# Side-chain swaps in an antibody Fv directed at TusA

The only cysteine of the target, the bacterial sulfurtransferase TusA, lay in a loop between the strand and helix that formed the rest of the site. All structures and binding effects were model predictions, untested by any assay.

Target sequence: MSYSVKKVLDLRGVECPMNIIIAKKELEKLSRGDVVKIIVDFPAAKEDVPRSLQRDGHKILSITDLRDFTEIFVQV

Starting Fv: VH: EVQLVESGGGLVKPGGSLRLSCAASGFTFSNYIFSWVRQTPEKRLEWVATILLTNALKYFPDSVQGRFTISRDNAKNSLYLQMNSLRAEDTAVYYCARPVFRRSELAIDSWGQGTTVTVSS VL: DIVMTQTPLSLSVTPGQPASISCKSSQSNSYSYGNNNVNWYLQKPGQSPQLLIYLTSKRASGVPDRFSGSGSGTDFTLKISRVEAEDVGVYYCLQADGLRLTFGGGTKVEIK

Predicted structure:
Amino acid sequence: MSYSVKKVLDLRGVECPMNIIIAKKELEKLSRGDVVKIIVDFPAAKEDVPRSLQRDGHKILSITDLRDFTEIFVQV
Amino acid sequence: EVQLVESGGGLVKPGGSLRLSCAASGFTFSNYIFSWVRQTPEKRLEWVATILLTNALKYFPDSVQGRFTISRDNAKNSLYLQMNSLRAEDTAVYYCARPVFRRSELAIDSWGQGTTVTVSS
Amino acid sequence: DIVMTQTPLSLSVTPGQPASISCKSSQSNSYSYGNNNVNWYLQKPGQSPQLLIYLTSKRASGVPDRFSGSGSGTDFTLKISRVEAEDVGVYYCLQADGLRLTFGGGTKVEIK
């Protein structure tokens, strides 16, 4: 891992759109430039979460699809 | 068979602290989120806390925010509720609950037997 | 926050007669516009609550078909077509608003 992560949002077990809503609210608590690792396992979340956060102006640094979950790195 | 068994209830004075435990069996504990729900002497049910799959994310109503915390030990299949600065209003039977998503909405499909907390002078 | 208003507070029912319990929410679920649902629970004497109905109208496994749920928007109803002695206890509705769980005040059902 090459990012200095400010916070981990482990959203496994949370369905859409709840995982998106939680992610947005948690990012509002952080400062511009903070890097956040988001973990999701709901099938649509790997596309819907990064899309929604990008629409809010956050930068998607990477998306890594693993067998049982997806890791999304976001810069606020 | 899903089992949730609470323990740690008792009599405590206002301002005191108490730690509740919930031992789970019959399912893969680490795949589920959990809640604590309490039942007051007036038989009202009140949500108290929710924890996601790890200790990273926890949620509380205003009535207990800052006084209660929830935690889990996935290696021990155990859920905990730490209650601090207890008040008489916290007197209740405390249930360990397993909410599950049904069409993107939570429904509690399993409850423990409850453990009684009495906060009294 | 959502407030769930449950009526009546108590019911005394002759065995074999129907019962109806109402649950009204103060607002729709903020996470599911226009698709608002409630769950129903029964707490029999000396027991923990048990799930009867989820998604407004779906019976949980092992729940007799004399229990039915209906409703939409903010108004929901649980009906028991013929009350039996084993149906006594306190009934609760539940609405999930995201991770926040809000219960109705309960309806005690007893046999007269």

Numbering is sequential along each chain. Binder residues carry the prefix VH or VL; unprefixed residues belong to TusA.

## Trial 1

VH Tyr59Trp + VH Phe101Val was examined, and the predicted call was greatly reduced binding. In the starting design, VH Tyr59 hydrogen-bonded to Glu26, and VH Phe101 rested against Gly13, Val14 and Glu15. The variant could not be placed reliably, so the starting design remained the incumbent.

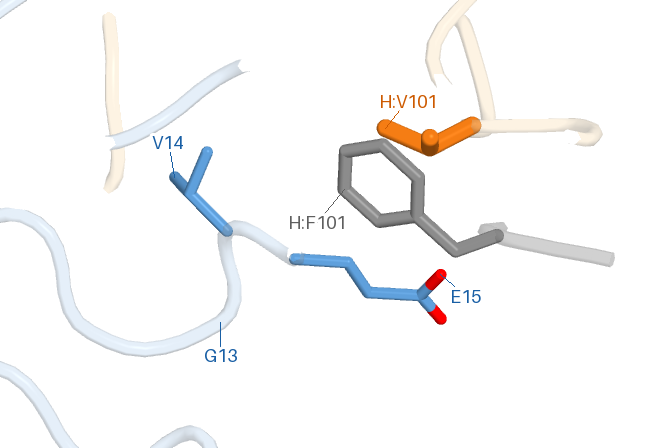
VH Phe101Val is shown beside Gly13, Val14 and Glu15, with the old side chain gray, the new one orange and target residues blue. Each close-up shows one of several predicted models, with close polar atoms joined by dashes; the text counts only contacts that most of the models share.

## Trial 2

Of the incumbent and the VH Ile33Phe + VL Asn37Phe variant, the better predicted binder was the variant. In CDR-H1, VH Phe33 reached Gly13 and Val14, where isoleucine had made no lasting contact. Glycine leaves its backbone exposed, which plausibly suited a flat ring. VL position 37 stayed off the target. Both swaps were kept.

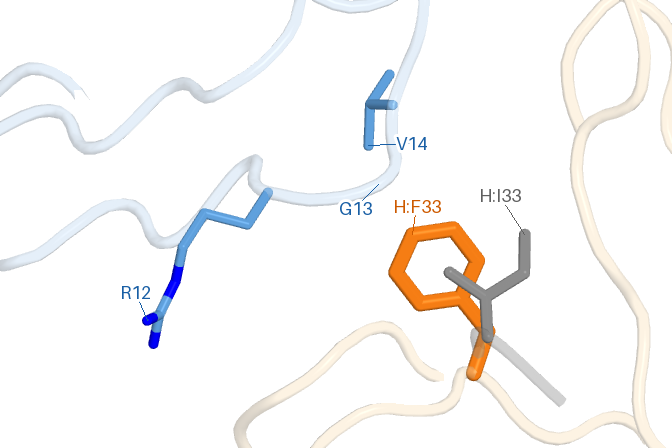
VH Ile33Phe is shown with Arg12, Gly13 and Val14.

## Trial 3

Against TusA, VH Ala56Thr + VL Gly98Leu was predicted to bind better than the incumbent. Both original residues had only grazed the target. VH Thr56 met Val8 and Asp10 on the strand and hydrogen-bonded to the Asp10 backbone. VL Leu98 lay against Met18, Ile21 and Lys25, probably burying nonpolar helix surface. Both were carried forward.

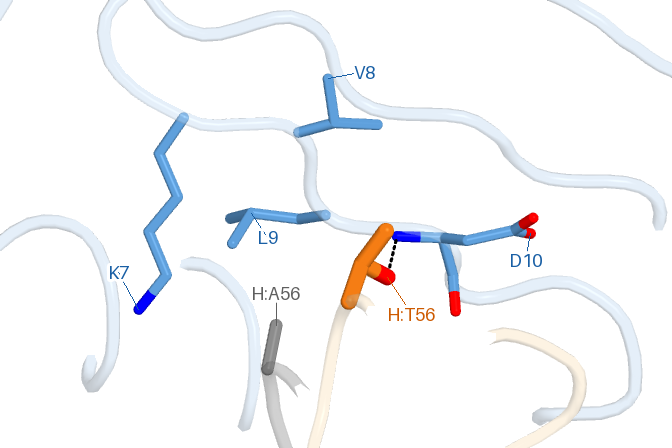
VH Ala56Thr appears beside Lys7 through Asp10.

## Trial 4

With VL Tyr31Glu + VL Tyr33Phe, the modelled complex stayed about as strong as before. In CDR-L1, VL Tyr31 had leaned on Ile21, whereas glutamate only brushed Ile21 and Lys25. VL Phe33 gained a marginal contact with Pro17. The incumbent was retained.

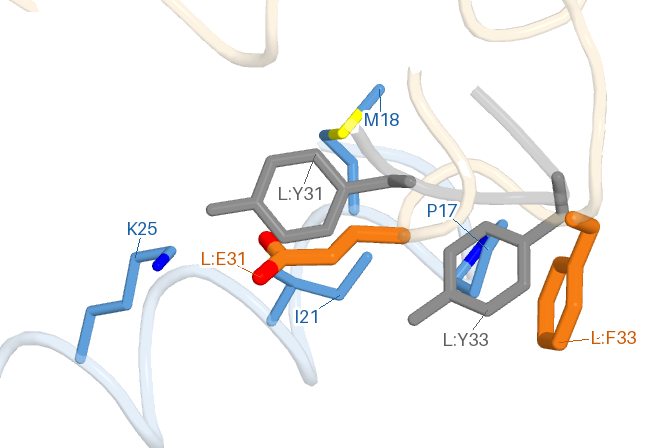
VL Tyr31Glu + VL Tyr33Phe is shown with Pro17, Met18, Ile21 and Lys25.

## Trial 5

Under VH Arg103Ser + VL Tyr33Asp, interaction with the target was predicted to be disfavoured. VH position 103 skimmed Glu15 before and after, and VL position 33 held no stable contact, so the contacts did not explain the loss. Neither swap was kept.

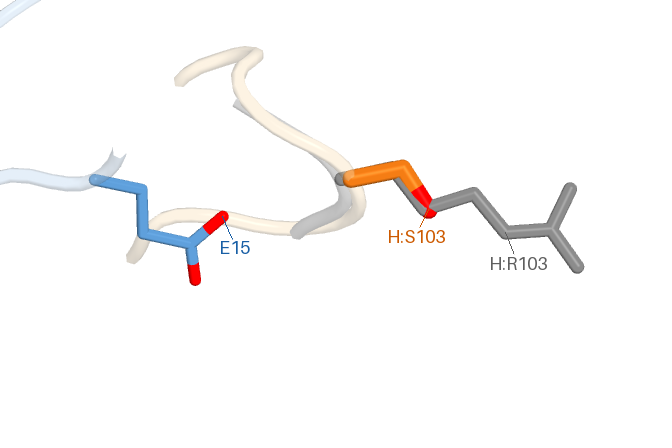
VH Arg103Ser is drawn near Glu15.

## Trial 6

For VH Phe33Gly + VH Thr54Trp, the prediction was sharply reduced binding, and the pair was dropped. Glycine gave up the ring's contacts with Gly13 and Val14. VH Trp54 lay against Asp10 and Arg12 and bonded to the Arg12 backbone, but lost threonine's hydrogen bond to Asp10. Either the uncovered loop or the added bulk could have been responsible.

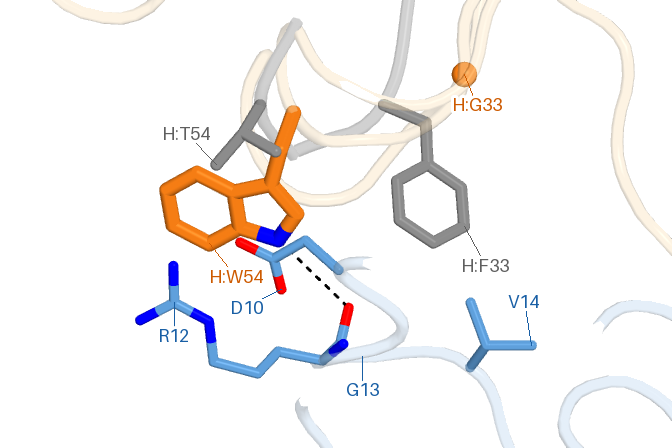
VH Phe33Gly + VH Thr54Trp appears with Asp10, Arg12, Gly13 and Val14.

## Trial 7

Between the incumbent and VH Phe33Asp + VH Leu53Gln, the better predicted binder was by far the incumbent. Polar residues replaced the ring on Gly13 and Val14 and the leucine against Arg12. No dependable pose emerged, leaving lost nonpolar packing as only a possible cause.

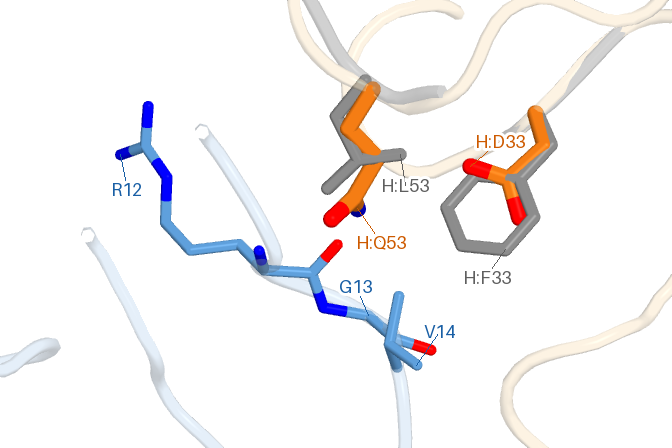
VH Phe33Asp + VH Leu53Gln is overlaid on the earlier design's pose beside Arg12, Gly13 and Val14.

## Trial 8

Toward TusA, VH Thr54Ser + VH Ser104Leu was computed to be a better binder than the incumbent, and replaced it. VH Ser54 preserved both the packing and the hydrogen bond with Asp10. In CDR-H3, VH Leu104 traded serine's bond to the Cys16 backbone for nonpolar contact with Pro17 and Met18. Neither swap could be credited alone.

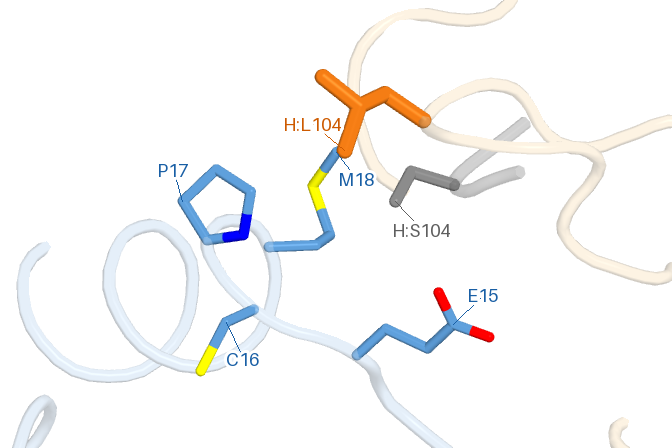
VH Ser104Leu is shown with Glu15, Cys16, Pro17 and Met18.

## Trial 9

Owing to VH Phe33Leu + VH Thr56Ser, the modelled complex weakened, and the incumbent stood. Like the original isoleucine, VH Leu33 failed to hold Gly13 and Val14. VH Ser56 bonded to the backbones of Val8 and Asp10 but no longer packed against Val8, probably for want of threonine's methyl group.

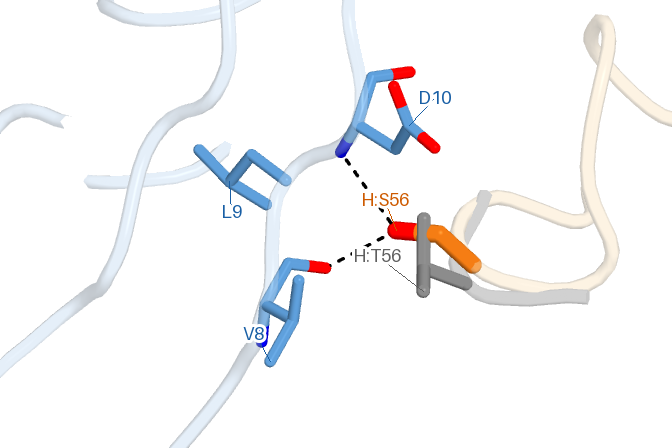
VH Thr56Ser appears beside Val8, Leu9 and Asp10.

## Trial 10

Under VH Tyr59Phe + VH Arg103Leu, binding was predicted to be strongly disfavoured. VH Phe59 still touched Glu26 but lacked the hydroxyl that had bonded to it. VH Leu103 grazed Met18, where arginine had made no lasting contact. Elsewhere, VH Thr56 lost Asp10, and VL Arg100 approached the similarly charged Lys29, suggesting a wider shift. The pair was discarded.

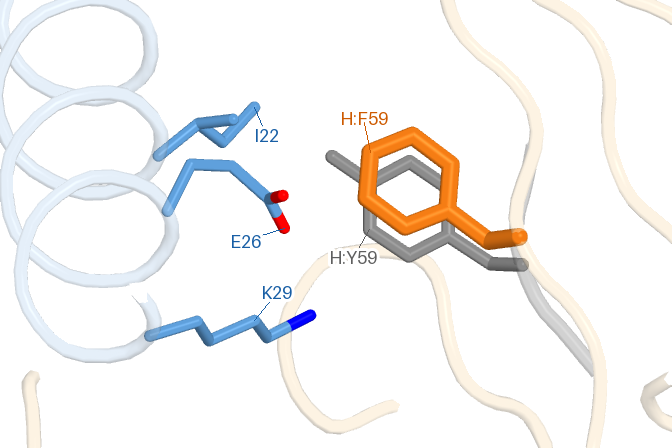
VH Tyr59Phe is drawn with Ile22, Glu26 and Lys29.

## Trial 11

VH Ser54Lys + VL Tyr31Ile drew a prediction of reduced binding and was not kept. VH Lys54 lost the hydrogen bond to Asp10 and put a positive charge near Arg12, a likely repulsion. Nearby VH Thr56 lost its strand contacts. VL Ile31 retained Ile21 but not Met18, which the tyrosine also touched in this incumbent.

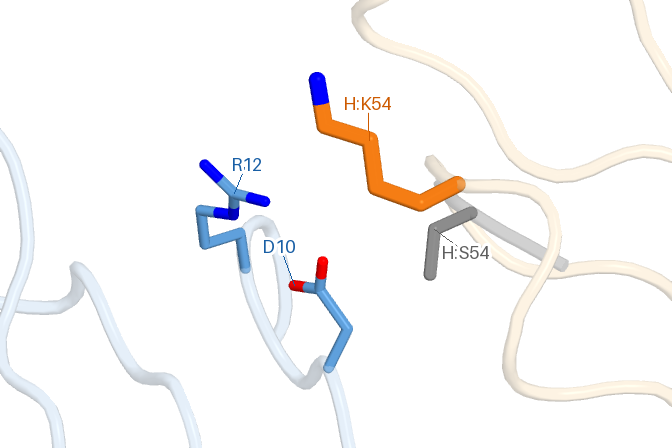
VH Ser54Lys is shown beside Asp10 and Arg12.

## Trial 12

Of the incumbent and VH Leu52Asn + VL Ser30Gln, the stronger expected binder was the incumbent. VH Leu52 had sat loosely by Asp10, Leu11 and Val14. Asparagine gained a hydrogen bond to the Asp10 backbone while VH Thr56 lost its own, so the new bond seemed an exchange rather than an addition. VL Gln30 lost serine's faint contact with Lys25.

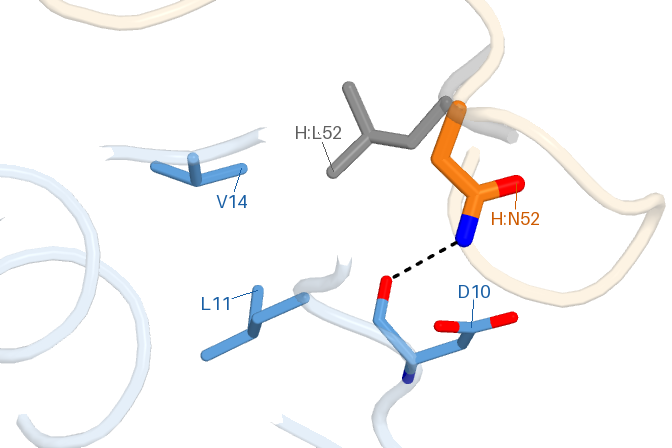
VH Leu52Asn appears with Asp10, Leu11 and Val14.

## Trial 13

Against TusA, VH Leu104Ser + VH Glu105Arg was predicted to bind about as well as the incumbent, which stayed. VH Ser104 gave up packing against Pro17 and Met18 for hydrogen bonds to Glu15 and the Cys16 backbone, perhaps an even trade. VH position 105 remained out of steady contact.

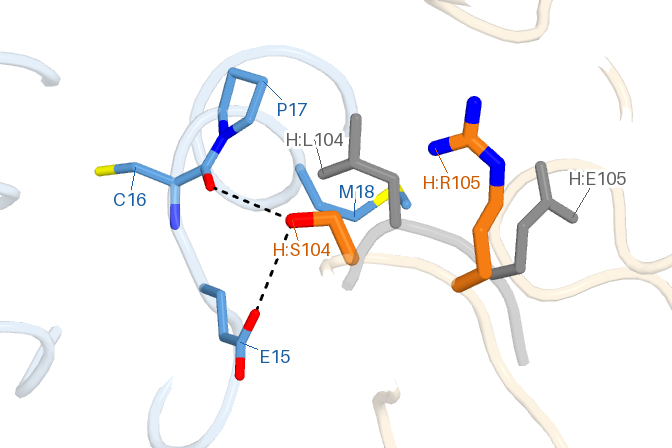
VH Leu104Ser + VH Glu105Arg is shown with Glu15 through Met18.

## Trial 14

With VH Leu104Ser + VL Leu101Glu, the computed complex held about as before, and the incumbent was unchanged. Serine again replaced leucine's packing with bonds to Glu15 and Cys16, while neither residue at VL position 101 engaged TusA. This second neutral reversion argued against crediting the gain in trial 8 to VH Leu104 alone.

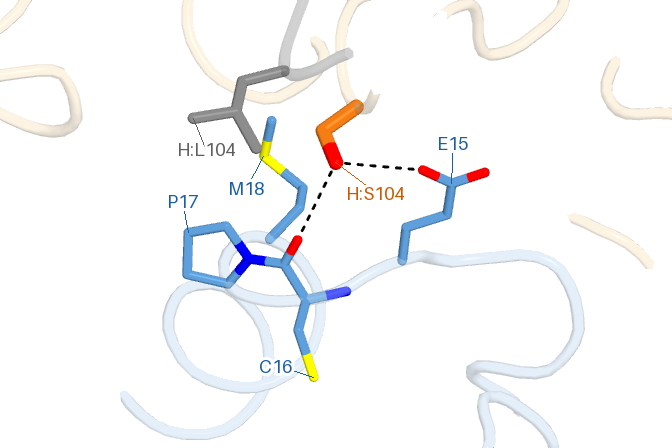
VH Leu104Ser is drawn beside Glu15 through Met18.

## Trial 15

With VH Phe33His + VL Leu98Trp, the modelled complex weakened, and both swaps were dropped. VH His33 kept Gly13 and bonded to the Arg12 backbone but lost Val14. VL Trp98 kept Ile21 and Lys25 while exchanging Met18 for Ile22. VH Ser54 also lost Asp10, suggesting that the disturbance reached the strand.

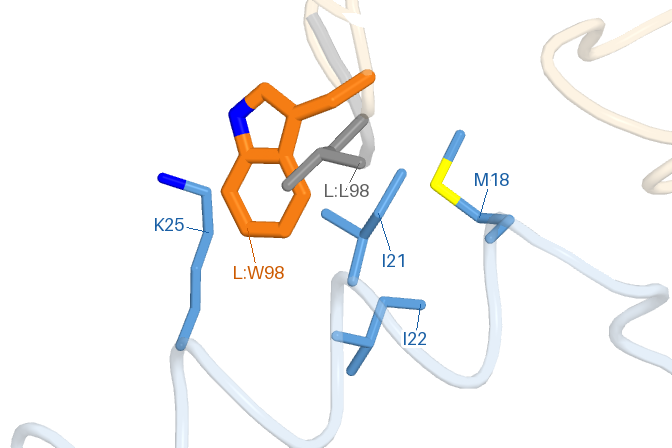
VL Leu98Trp appears with Met18, Ile21, Ile22 and Lys25.

## Trial 16

Under VH Phe33Tyr + VL Tyr31Asp, interaction was predicted to be heavily disfavoured, and the incumbent remained. The swaps added a hydroxyl to the ring on Gly13 and Val14 and replaced the ring on Met18 and Ile21 with a charge. Burying either group could have been costly, but the pose was too uncertain to tell.

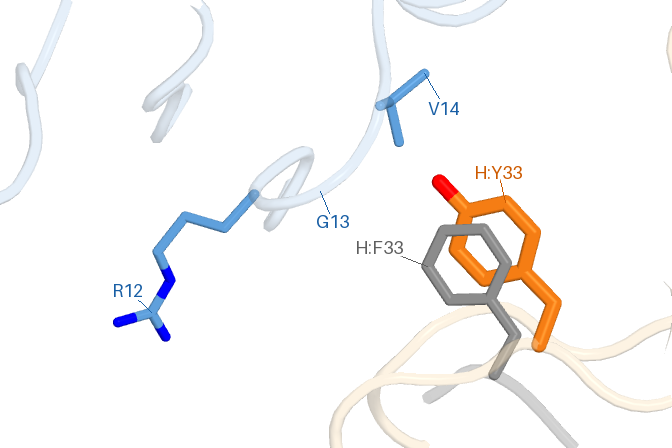
VH Phe33Tyr is shown with Arg12, Gly13 and Val14.

## Final design and target preferences

The best design came from trial 8 and was predicted to bind far better than the start, with a confidently modelled interface. It carried VH Ile33Phe + VH Thr54Ser + VH Ala56Thr + VH Ser104Leu + VL Asn37Phe + VL Gly98Leu.

Final Fv: VH: EVQLVESGGGLVKPGGSLRLSCAASGFTFSNYFFSWVRQTPEKRLEWVATILLSNTLKYFPDSVQGRFTISRDNAKNSLYLQMNSLRAEDTAVYYCARPVFRRLELAIDSWGQGTTVTVSS VL: DIVMTQTPLSLSVTPGQPASISCKSSQSNSYSYGNNFVNWYLQKPGQSPQLLIYLTSKRASGVPDRFSGSGSGTDFTLKISRVEAEDVGVYYCLQADLLRLTFGGGTKVEIK

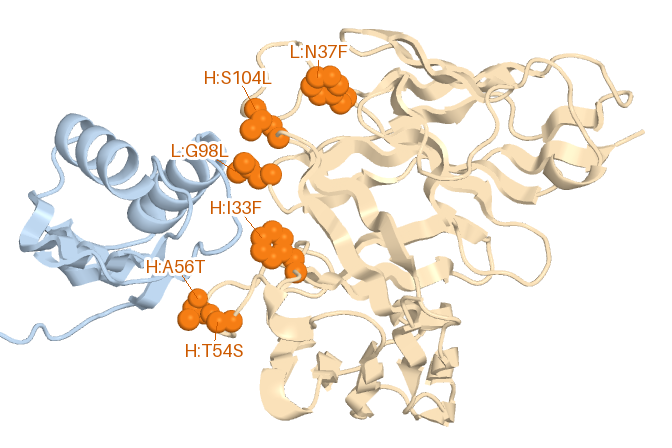
The whole final complex is shown with TusA pale blue, the binder pale orange and side chains that differ from the start as orange spheres.

Because swaps came in pairs, preferences at single positions remained inferences. Along the strand, the predictions favoured small hydroxyl-bearing residues, VH Ser54 and VH Thr56, bonded to Asp10. On the loop, they favoured phenylalanine at VH position 33 over Gly13 and Val14; every variant that replaced it fared worse. On the helix, they favoured the VH Tyr59 hydroxyl at Glu26 and the aliphatic VL Leu98 across Met18, Ile21 and Lys25. VH Leu53, VH Leu57, VH Phe101, VL Tyr31 and VL Leu99 supplied further packing, and VH position 104 accepted leucine or serine.

Changes to avoid, judging by the weaker predicted binders, were bulk or positive charge at VH position 54, other rings at VH position 59, tryptophan at VL position 98, and new hydrogen bonds gained at the expense of existing packing.